# Mutations in a minibinder for a Clip domain-containing protein

The target is a Clip domain-containing protein.

Target sequence: MNDMWIRFFVATIFVACRFLVRTQEVCTTPENHVGVCILLQKCPSIFASSSDFETPLTLERLDFLIESQCGFDGINPKVCCSVEELQSL

Starting binder sequence: NKAQEIAEKLEELLKFVQQALKEVIEGKKLTKKEVKEILEYLNKNVKKLWRETKKYQKQLTEEEFQELKQMLQDIKLYIIYFYFFWKKNQQ

Predicted structure:
Amino acid sequence: MNDMWIRFFVATIFVACRFLVRTQEVCTTPENHVGVCILLQKCPSIFASSSDFETPLTLERLDFLIESQCGFDGINPKVCCSVEELQSL
Amino acid sequence: NKAQEIAEKLEELLKFVQQALKEVIEGKKLTKKEVKEILEYLNKNVKKLWRETKKYQKQLTEEEFQELKQMLQDIKLYIIYFYFFWKKNQQ
Repeated sequence: MNDMWIRFFVATIFVACRFLVRTQEVCTTPENHVGVCILLQKCPSIFASSSDFETPLTLERLDFLIESQCGFDGINPKVCCSVEELQSL
Repeated sequence: NKAQEIAEKLEELLKFVQQALKEVIEGKKLTKKEVKEILEYLNKNVKKLWRETKKYQKQLTEEEFQELKQMLQDIKLYIIYFYFFWKKNQQ
């Protein structure tokens, strides 16, 4: 198995997970802000946690992230992402 | 070369977390202690391989550096997925 095949397989899985977002549902964040229930990887604050390689994903951090959970789309977890946060995109 | 050496280590770590996720999705029951041990292993190696990537950054092309960063990000996303599915199975 060469490096190109492995990289293609990993990239395909990652892209497929991101492609499944279609429906937005209004929700309330744990901080009582208005949000939208979207795929986890689409929420900027959660994406930032996955991009900070110096800071470990501790149980405390993961539990904090999961407090925003508002369901699943198939196997893909969804989180309540504040409208304010999304507008900064 | 150094980029390939780091990439191979990252690929091994990615396969580990993907397998752990698959097992939890398929219904494997893990104790909190076992999850804590898996997370400690993953966090330690993400930090170690990121520091190695930075240490050798000048020996990497920009493309290589960004590819290694993308692999690290993918691993961290799978850690989050792993934990979310494990918590789902406890309910």

All structures here are models, and every effect on binding is computed from them rather than measured.

1. The first candidate carries K69Y, on the binder's third helix, where the lysine rests against target F53. The mutation is predicted to leave binding about level with the baseline, the starting design, which stays in place. The tyrosine also meets F53, so an aromatic ring apparently offers little beyond the lysine's hydrocarbon stem.

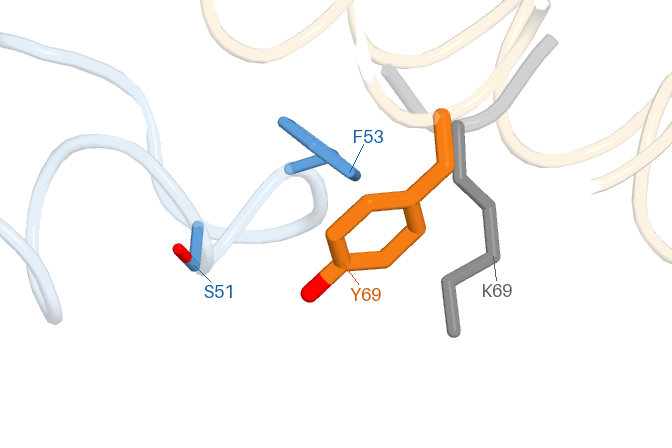
K69Y beside target S51 and F53, with the old side chain gray, the new one orange and target residues blue. The close-ups each come from a single predicted structure, whose polar contacts are dashed; a bond that most other predictions lack is treated as absent in the text.

2. L72M replaces another third-helix residue touching target F53. The binder bearing it is expected to hold the target about as well as the baseline, and the mutation is set aside. Methionine keeps the contact, suggesting that either nonpolar chain can cover this part of the ring.

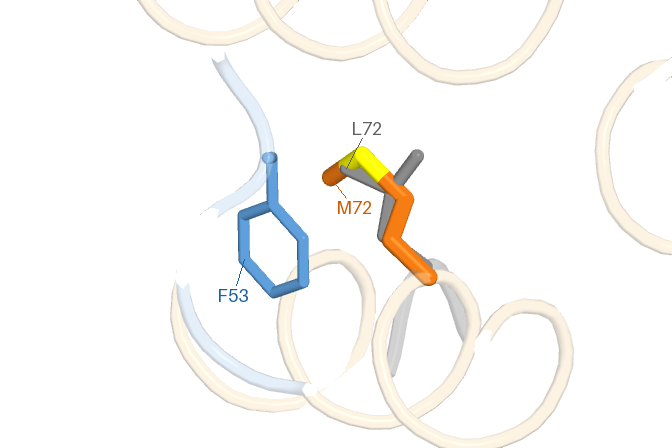
L72M next to target F53.

3. E11W, W50V and F85V alter all three binder helices. E11 has no lasting target contact, W50 lies against target F53 and hydrogen-bonds to E54, and F85 covers target F72 and I75. This candidate is computed to bind far more weakly than the baseline, and is dropped. No reliable bound arrangement emerges. Shrinking two aromatic side chains is a plausible cause, though E11W cannot be excluded.

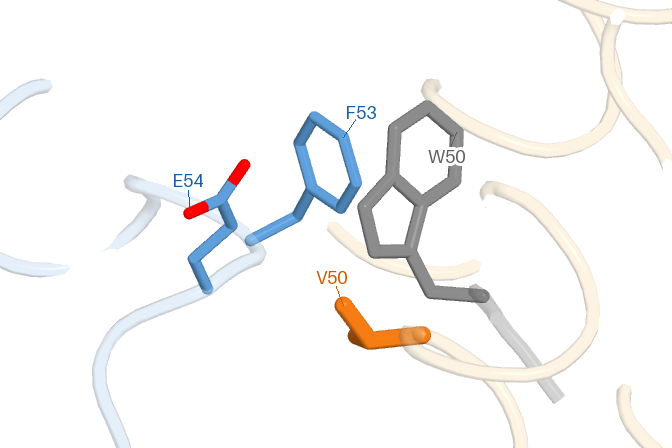
W50V with target F53 and E54.

4. L39V, W50F and R51K all fall on the second helix. L39 touches target L59 and L62, W50 meets target F53 and E54, and R51 forms a salt bridge with E54. Predicted binding is roughly unchanged, so the baseline stands. Valine and phenylalanine keep the same neighbours, while the salt bridge and the tryptophan's hydrogen bond disappear. Those polar links appear dispensable, perhaps because binder K54 still pairs with E54.

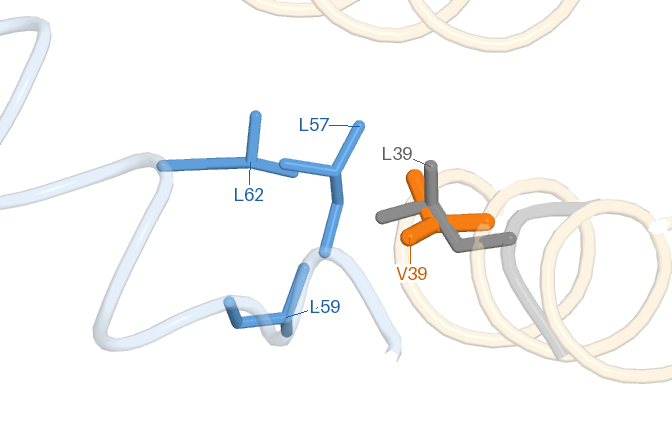
L39V among target L57, L59 and L62.

5. W50M and K69Y, both beside target F53, are combined with F84W. Binder F84, on the third helix, sits among target L40, L65, I66, Q69, P77 and V79. The resulting binder is predicted to hold far less well than the baseline and is discarded. Methionine loses target E54, tyrosine adds a hydrogen bond to the target S50 backbone, and tryptophan retains the phenylalanine's neighbours. Since K69Y alone is neutral, suspicion falls on the missing ring at 50 or crowding at 84, but neither is isolated.

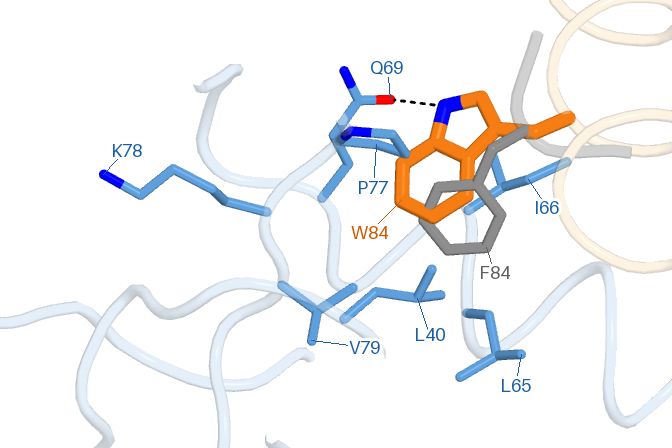
F84W surrounded by target L40, L65, I66, Q69, P77, K78 and V79.

6. Q73L, Y83H and F84P change the third helix. Q73 touches target F47, S50 and F53 and hydrogen-bonds to S51. Y83 lies along target L59, L62 and I66 and hydrogen-bonds to D63, while F84 fills the neighbouring hydrophobic patch. Far weaker binding than the baseline's is expected, and the candidate is abandoned. The model finds no dependable placement. Proline may disrupt the helix, but its effect cannot be separated from the others.

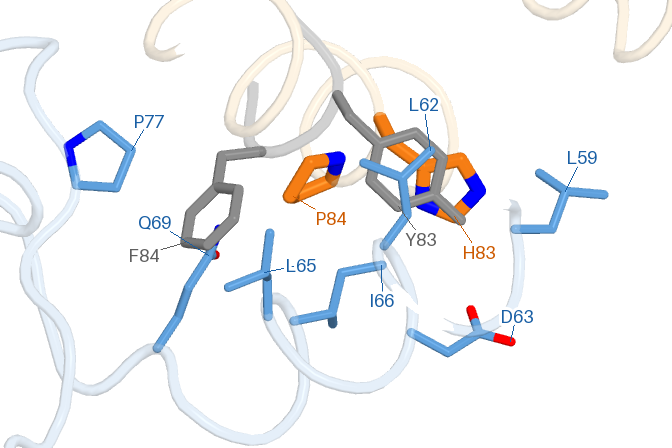
Y83H and F84P facing target L59, L62, D63, L65, I66, Q69 and P77.

7. The next mutations are N43S, D74M and F85V. Second-helix N43 touches target P56 and hydrogen-bonds to the L57 backbone, D74 has no regular partner, and F85 covers target F72 and I75. Together they are predicted to make a poorer binder, so the baseline remains. Serine keeps the hydrogen bond but loses packing with L57, methionine finds no partner, and valine only grazes F72 and I75. Reduced surface contact is a likely explanation.

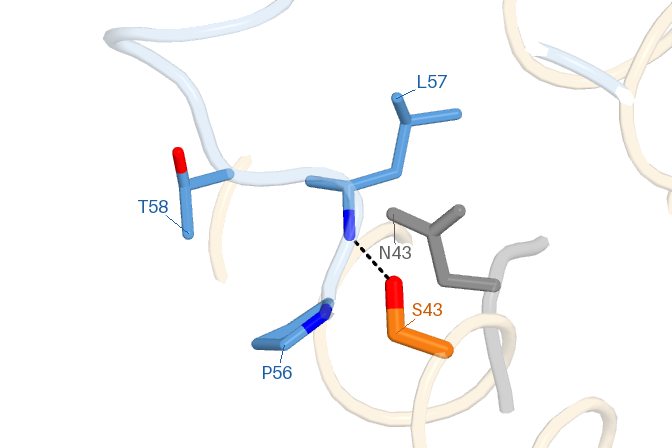
N43S near target P56, L57 and T58.

8. F84N, alone, exchanges the ring seated among target L40, L65, I66, Q69, P77 and V79 for a small amide. This binder is expected to grip less well than the baseline and is not kept. Asparagine hydrogen-bonds to Q69 but gives up the packing. A polar link seems poor compensation for uncovering a largely hydrophobic patch.

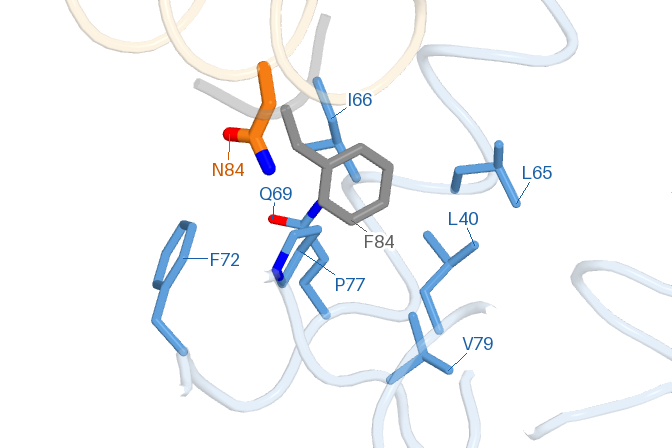
F84N with target L40, L65, I66, Q69, F72, P77 and V79.

9. Y83L replaces the tyrosine that spans target L59, L62 and I66 and hydrogen-bonds to D63. The candidate is predicted to show weaker binding than the baseline, and is rejected. Leucine reaches only L62. Being hydrophobic is apparently insufficient here: tyrosine supplies both a broad face for the aliphatic residues and a hydroxyl for the carboxylate.

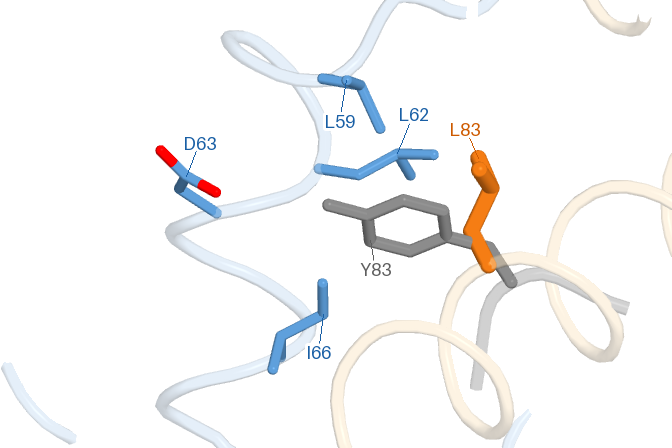
Y83L beside target L59, L62, D63 and I66.

10. K76E reverses a charge on the third helix. The lysine touches target S50, F53 and L57 and hydrogen-bonds to the backbone of S49, D52 and T55. The mutation is predicted to weaken binding relative to the baseline, which is retained. Glutamate keeps only F53 and L57. Its negative charge probably sits badly among backbone carbonyls, in a target loop that also carries D52 and E54.

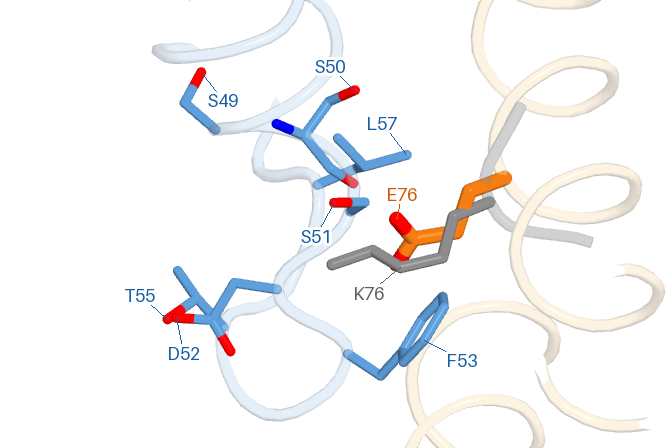
K76E against target S49, S50, S51, D52, F53, T55 and L57.

11. N43M substitutes the asparagine that touches target P56 and L57 and hydrogen-bonds to the L57 backbone. The binder bearing it is modelled as holding less well than the baseline, and goes no further. Methionine touches both residues but cannot make that bond, which may leave a target backbone group shielded from water without a partner.

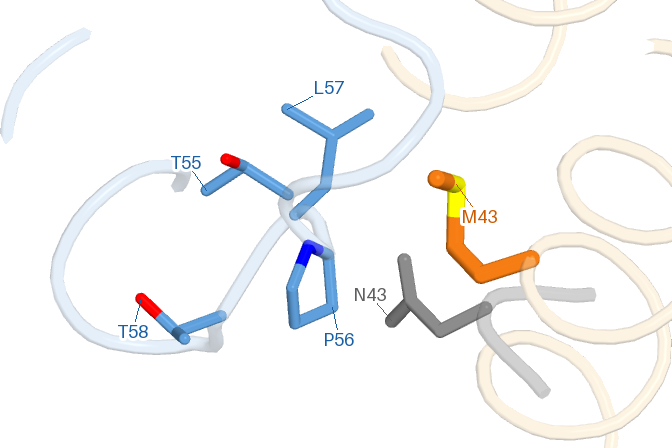
N43M alongside target T55, P56, L57 and T58.

12. E52K, K76Q and Y81A come together. Second-helix E52 makes no persistent contact, K76 bonds to the backbone of target S49, D52 and T55, and third-helix Y81 touches target P77 and hydrogen-bonds to Q41. This candidate is expected to show stronger binding and becomes the baseline, with all three mutations carried forward. K52 remains free, Q76 touches target S50, F53 and L57 without the backbone bonds, and A81 keeps only P77. Elsewhere, binder I25, Q73 and L77 gain packing with target I75, S51 and Q41, respectively. A smaller residue at 81 might let the helices settle closer, but no mutation can be credited individually. The lysine's bonds are evidently not essential, which supports charge as the trouble with K76E.

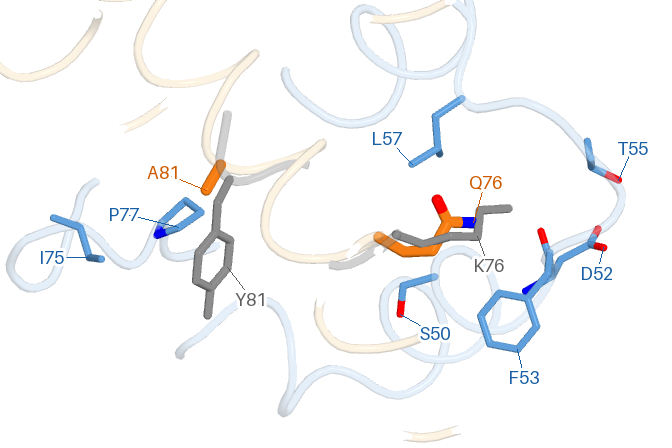
K76Q and Y81A with target S50, D52, F53, T55, L57, I75 and P77.

13. R51K, on its own, shortens the side chain that forms a salt bridge with target E54. Binding is predicted to stay near that of the new baseline, and arginine is retained. Lysine makes no lasting contact, while binder W50 picks up a hydrogen bond to E54. As in candidate 4, this bridge appears to matter little.

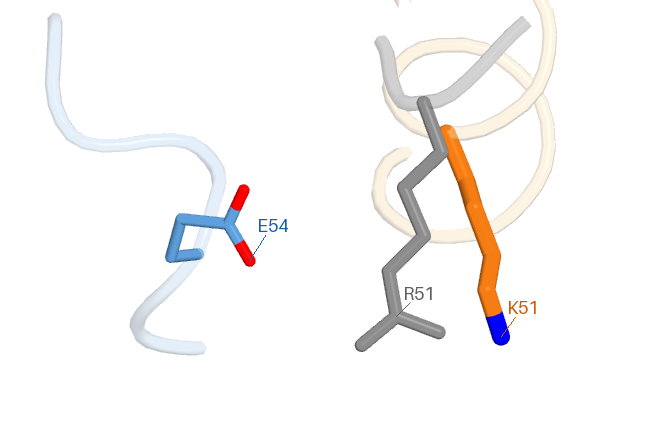
R51K near target E54.

14. L39F enlarges the second-helix residue lying against target L59 and L62. This binder is expected to attach less firmly than the baseline and is dropped. Phenylalanine meets the same leucines, but farther away binder Q73 loses target S51 and binder Q76 loses target S50. Given that valine is tolerated in candidate 4, the extra bulk may shift how the binder sits.

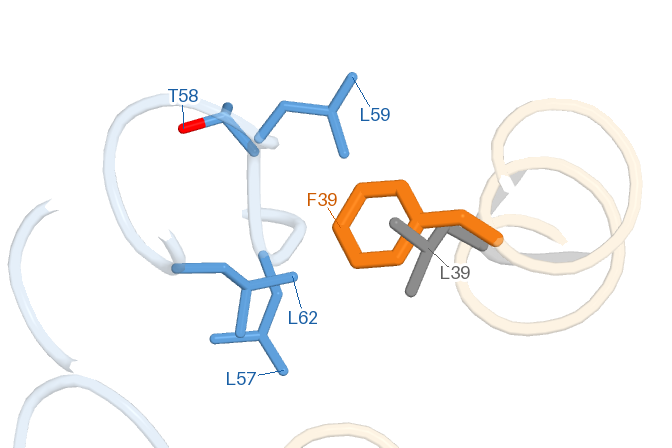
L39F among target L57, T58, L59 and L62.

15. L72F, I80L and F85D lie along the third helix. L72 touches target F53, I80 nestles among target L40, L57, L62 and L65, and F85 covers target F72 and I75. The candidate's computed binding is weaker than that of the baseline, which stays. The new phenylalanine keeps F53, but leucine loses L57 and L65, and aspartate loses I75. Altered shape at 80 or a charge beside nonpolar residues at 85 could each contribute.

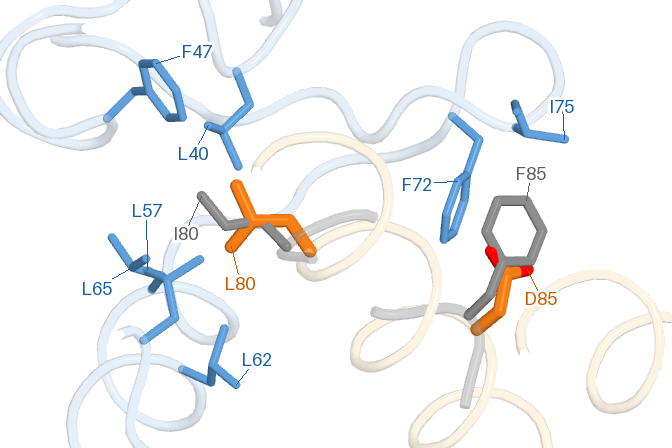
I80L and F85D with target L40, F47, L57, L62, L65, F72 and I75.

16. F85H changes only the ring that covers target F72 and I75. The mutation is predicted to make a better binder and joins the baseline. Histidine stays against F72 and trades packing with I75 for a hydrogen bond to its backbone. A flat ring with a polar nitrogen probably suits this site, a combination that neither valine nor aspartate offers.

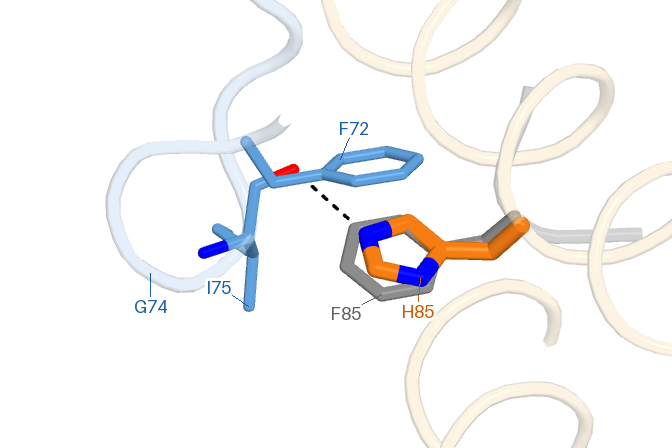
F85H beside target F72, G74 and I75.

17. I25V, K32R and K69Y affect one helix each. I25 touches target I75, while K32 and K69 merely brush target L59 and F53, respectively. The binder bearing them is expected to hold about as well as the baseline, and none is adopted. Valine keeps I75, arginine grazes L59 and D63, and tyrosine settles against F53. These peripheral contacts seem to count for little.

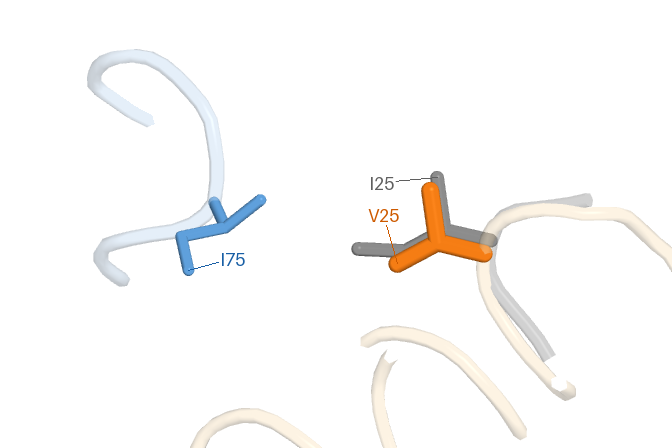
I25V next to target I75.

18. K69Y returns alone, at a lysine now only skimming target F53. This candidate is modelled as binding on a par with the baseline, which is unchanged. Tyrosine makes fuller contact with F53 to no clear benefit, perhaps because binder W50, L72 and Q73 already cover that ring.

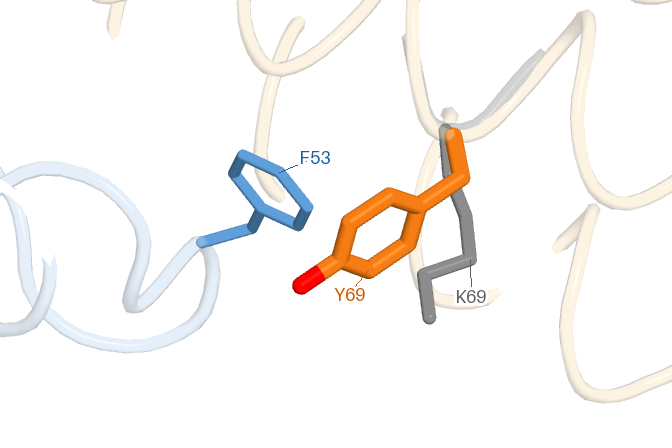
K69Y against target F53.

19. N1S alters the binder's N-terminus, which has no regular target contact, while K32R and K47R alter second-helix lysines that graze target L59 and target F53 and E54, respectively. The mutations are predicted to leave binding much as in the baseline and are not kept. R32 forms a salt bridge with target D63, while S1 stays free and R47 remains marginal. An exposed ion pair may gain little over contact with water.

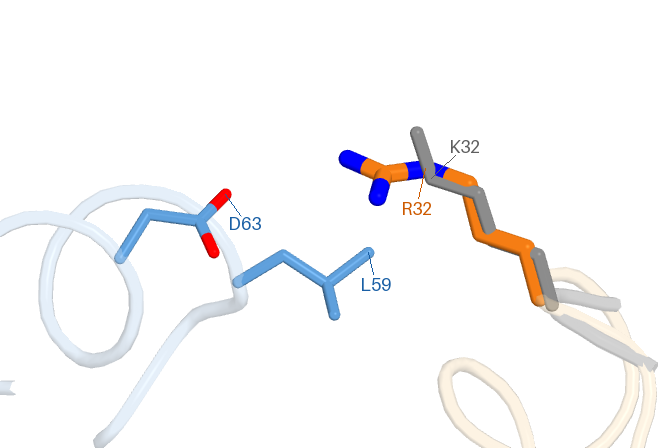
K32R near target L59 and D63.

The best design overall is candidate 16, which carries E52K, K76Q, Y81A and F85H. It has a confidently modelled interface and is predicted to bind better than the starting design.

Final binder sequence: NKAQEIAEKLEELLKFVQQALKEVIEGKKLTKKEVKEILEYLNKNVKKLWRKTKKYQKQLTEEEFQELKQMLQDIQLYIIAFYFHWKKNQQ

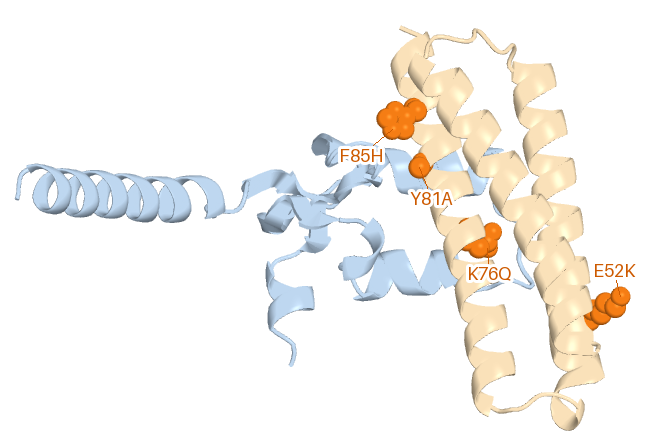
The final complex, with the target pale blue, the binder pale orange and side chains that differ from the start as orange spheres.

The predictions favor a binder whose third helix covers the target's hydrophobic surface: phenylalanine at 84 against target L65, I66 and P77, tyrosine at 83 across L59 and L62 and bonded to D63, and, less certainly, isoleucine at 80. They also favor polar groups that meet the target backbone, namely asparagine at binder position 43 for L57 and histidine at 85 for I75. Position 39 seems to need a modest aliphatic side chain, and position 50 probably an aromatic one beside target F53. Glutamine at 76, alanine at 81 and lysine at 52 are supported only as a set.

The predictions argue against negative charge at binder position 76, extra bulk at 39, loss of hydrogen bonding at 43, and small replacements for the rings at 83 and 84. Tryptophan or proline at 84 and valine or aspartate at 85 are suspect, though seen only alongside other mutations. Further contact with target F53 and peripheral salt bridges bring little predicted gain.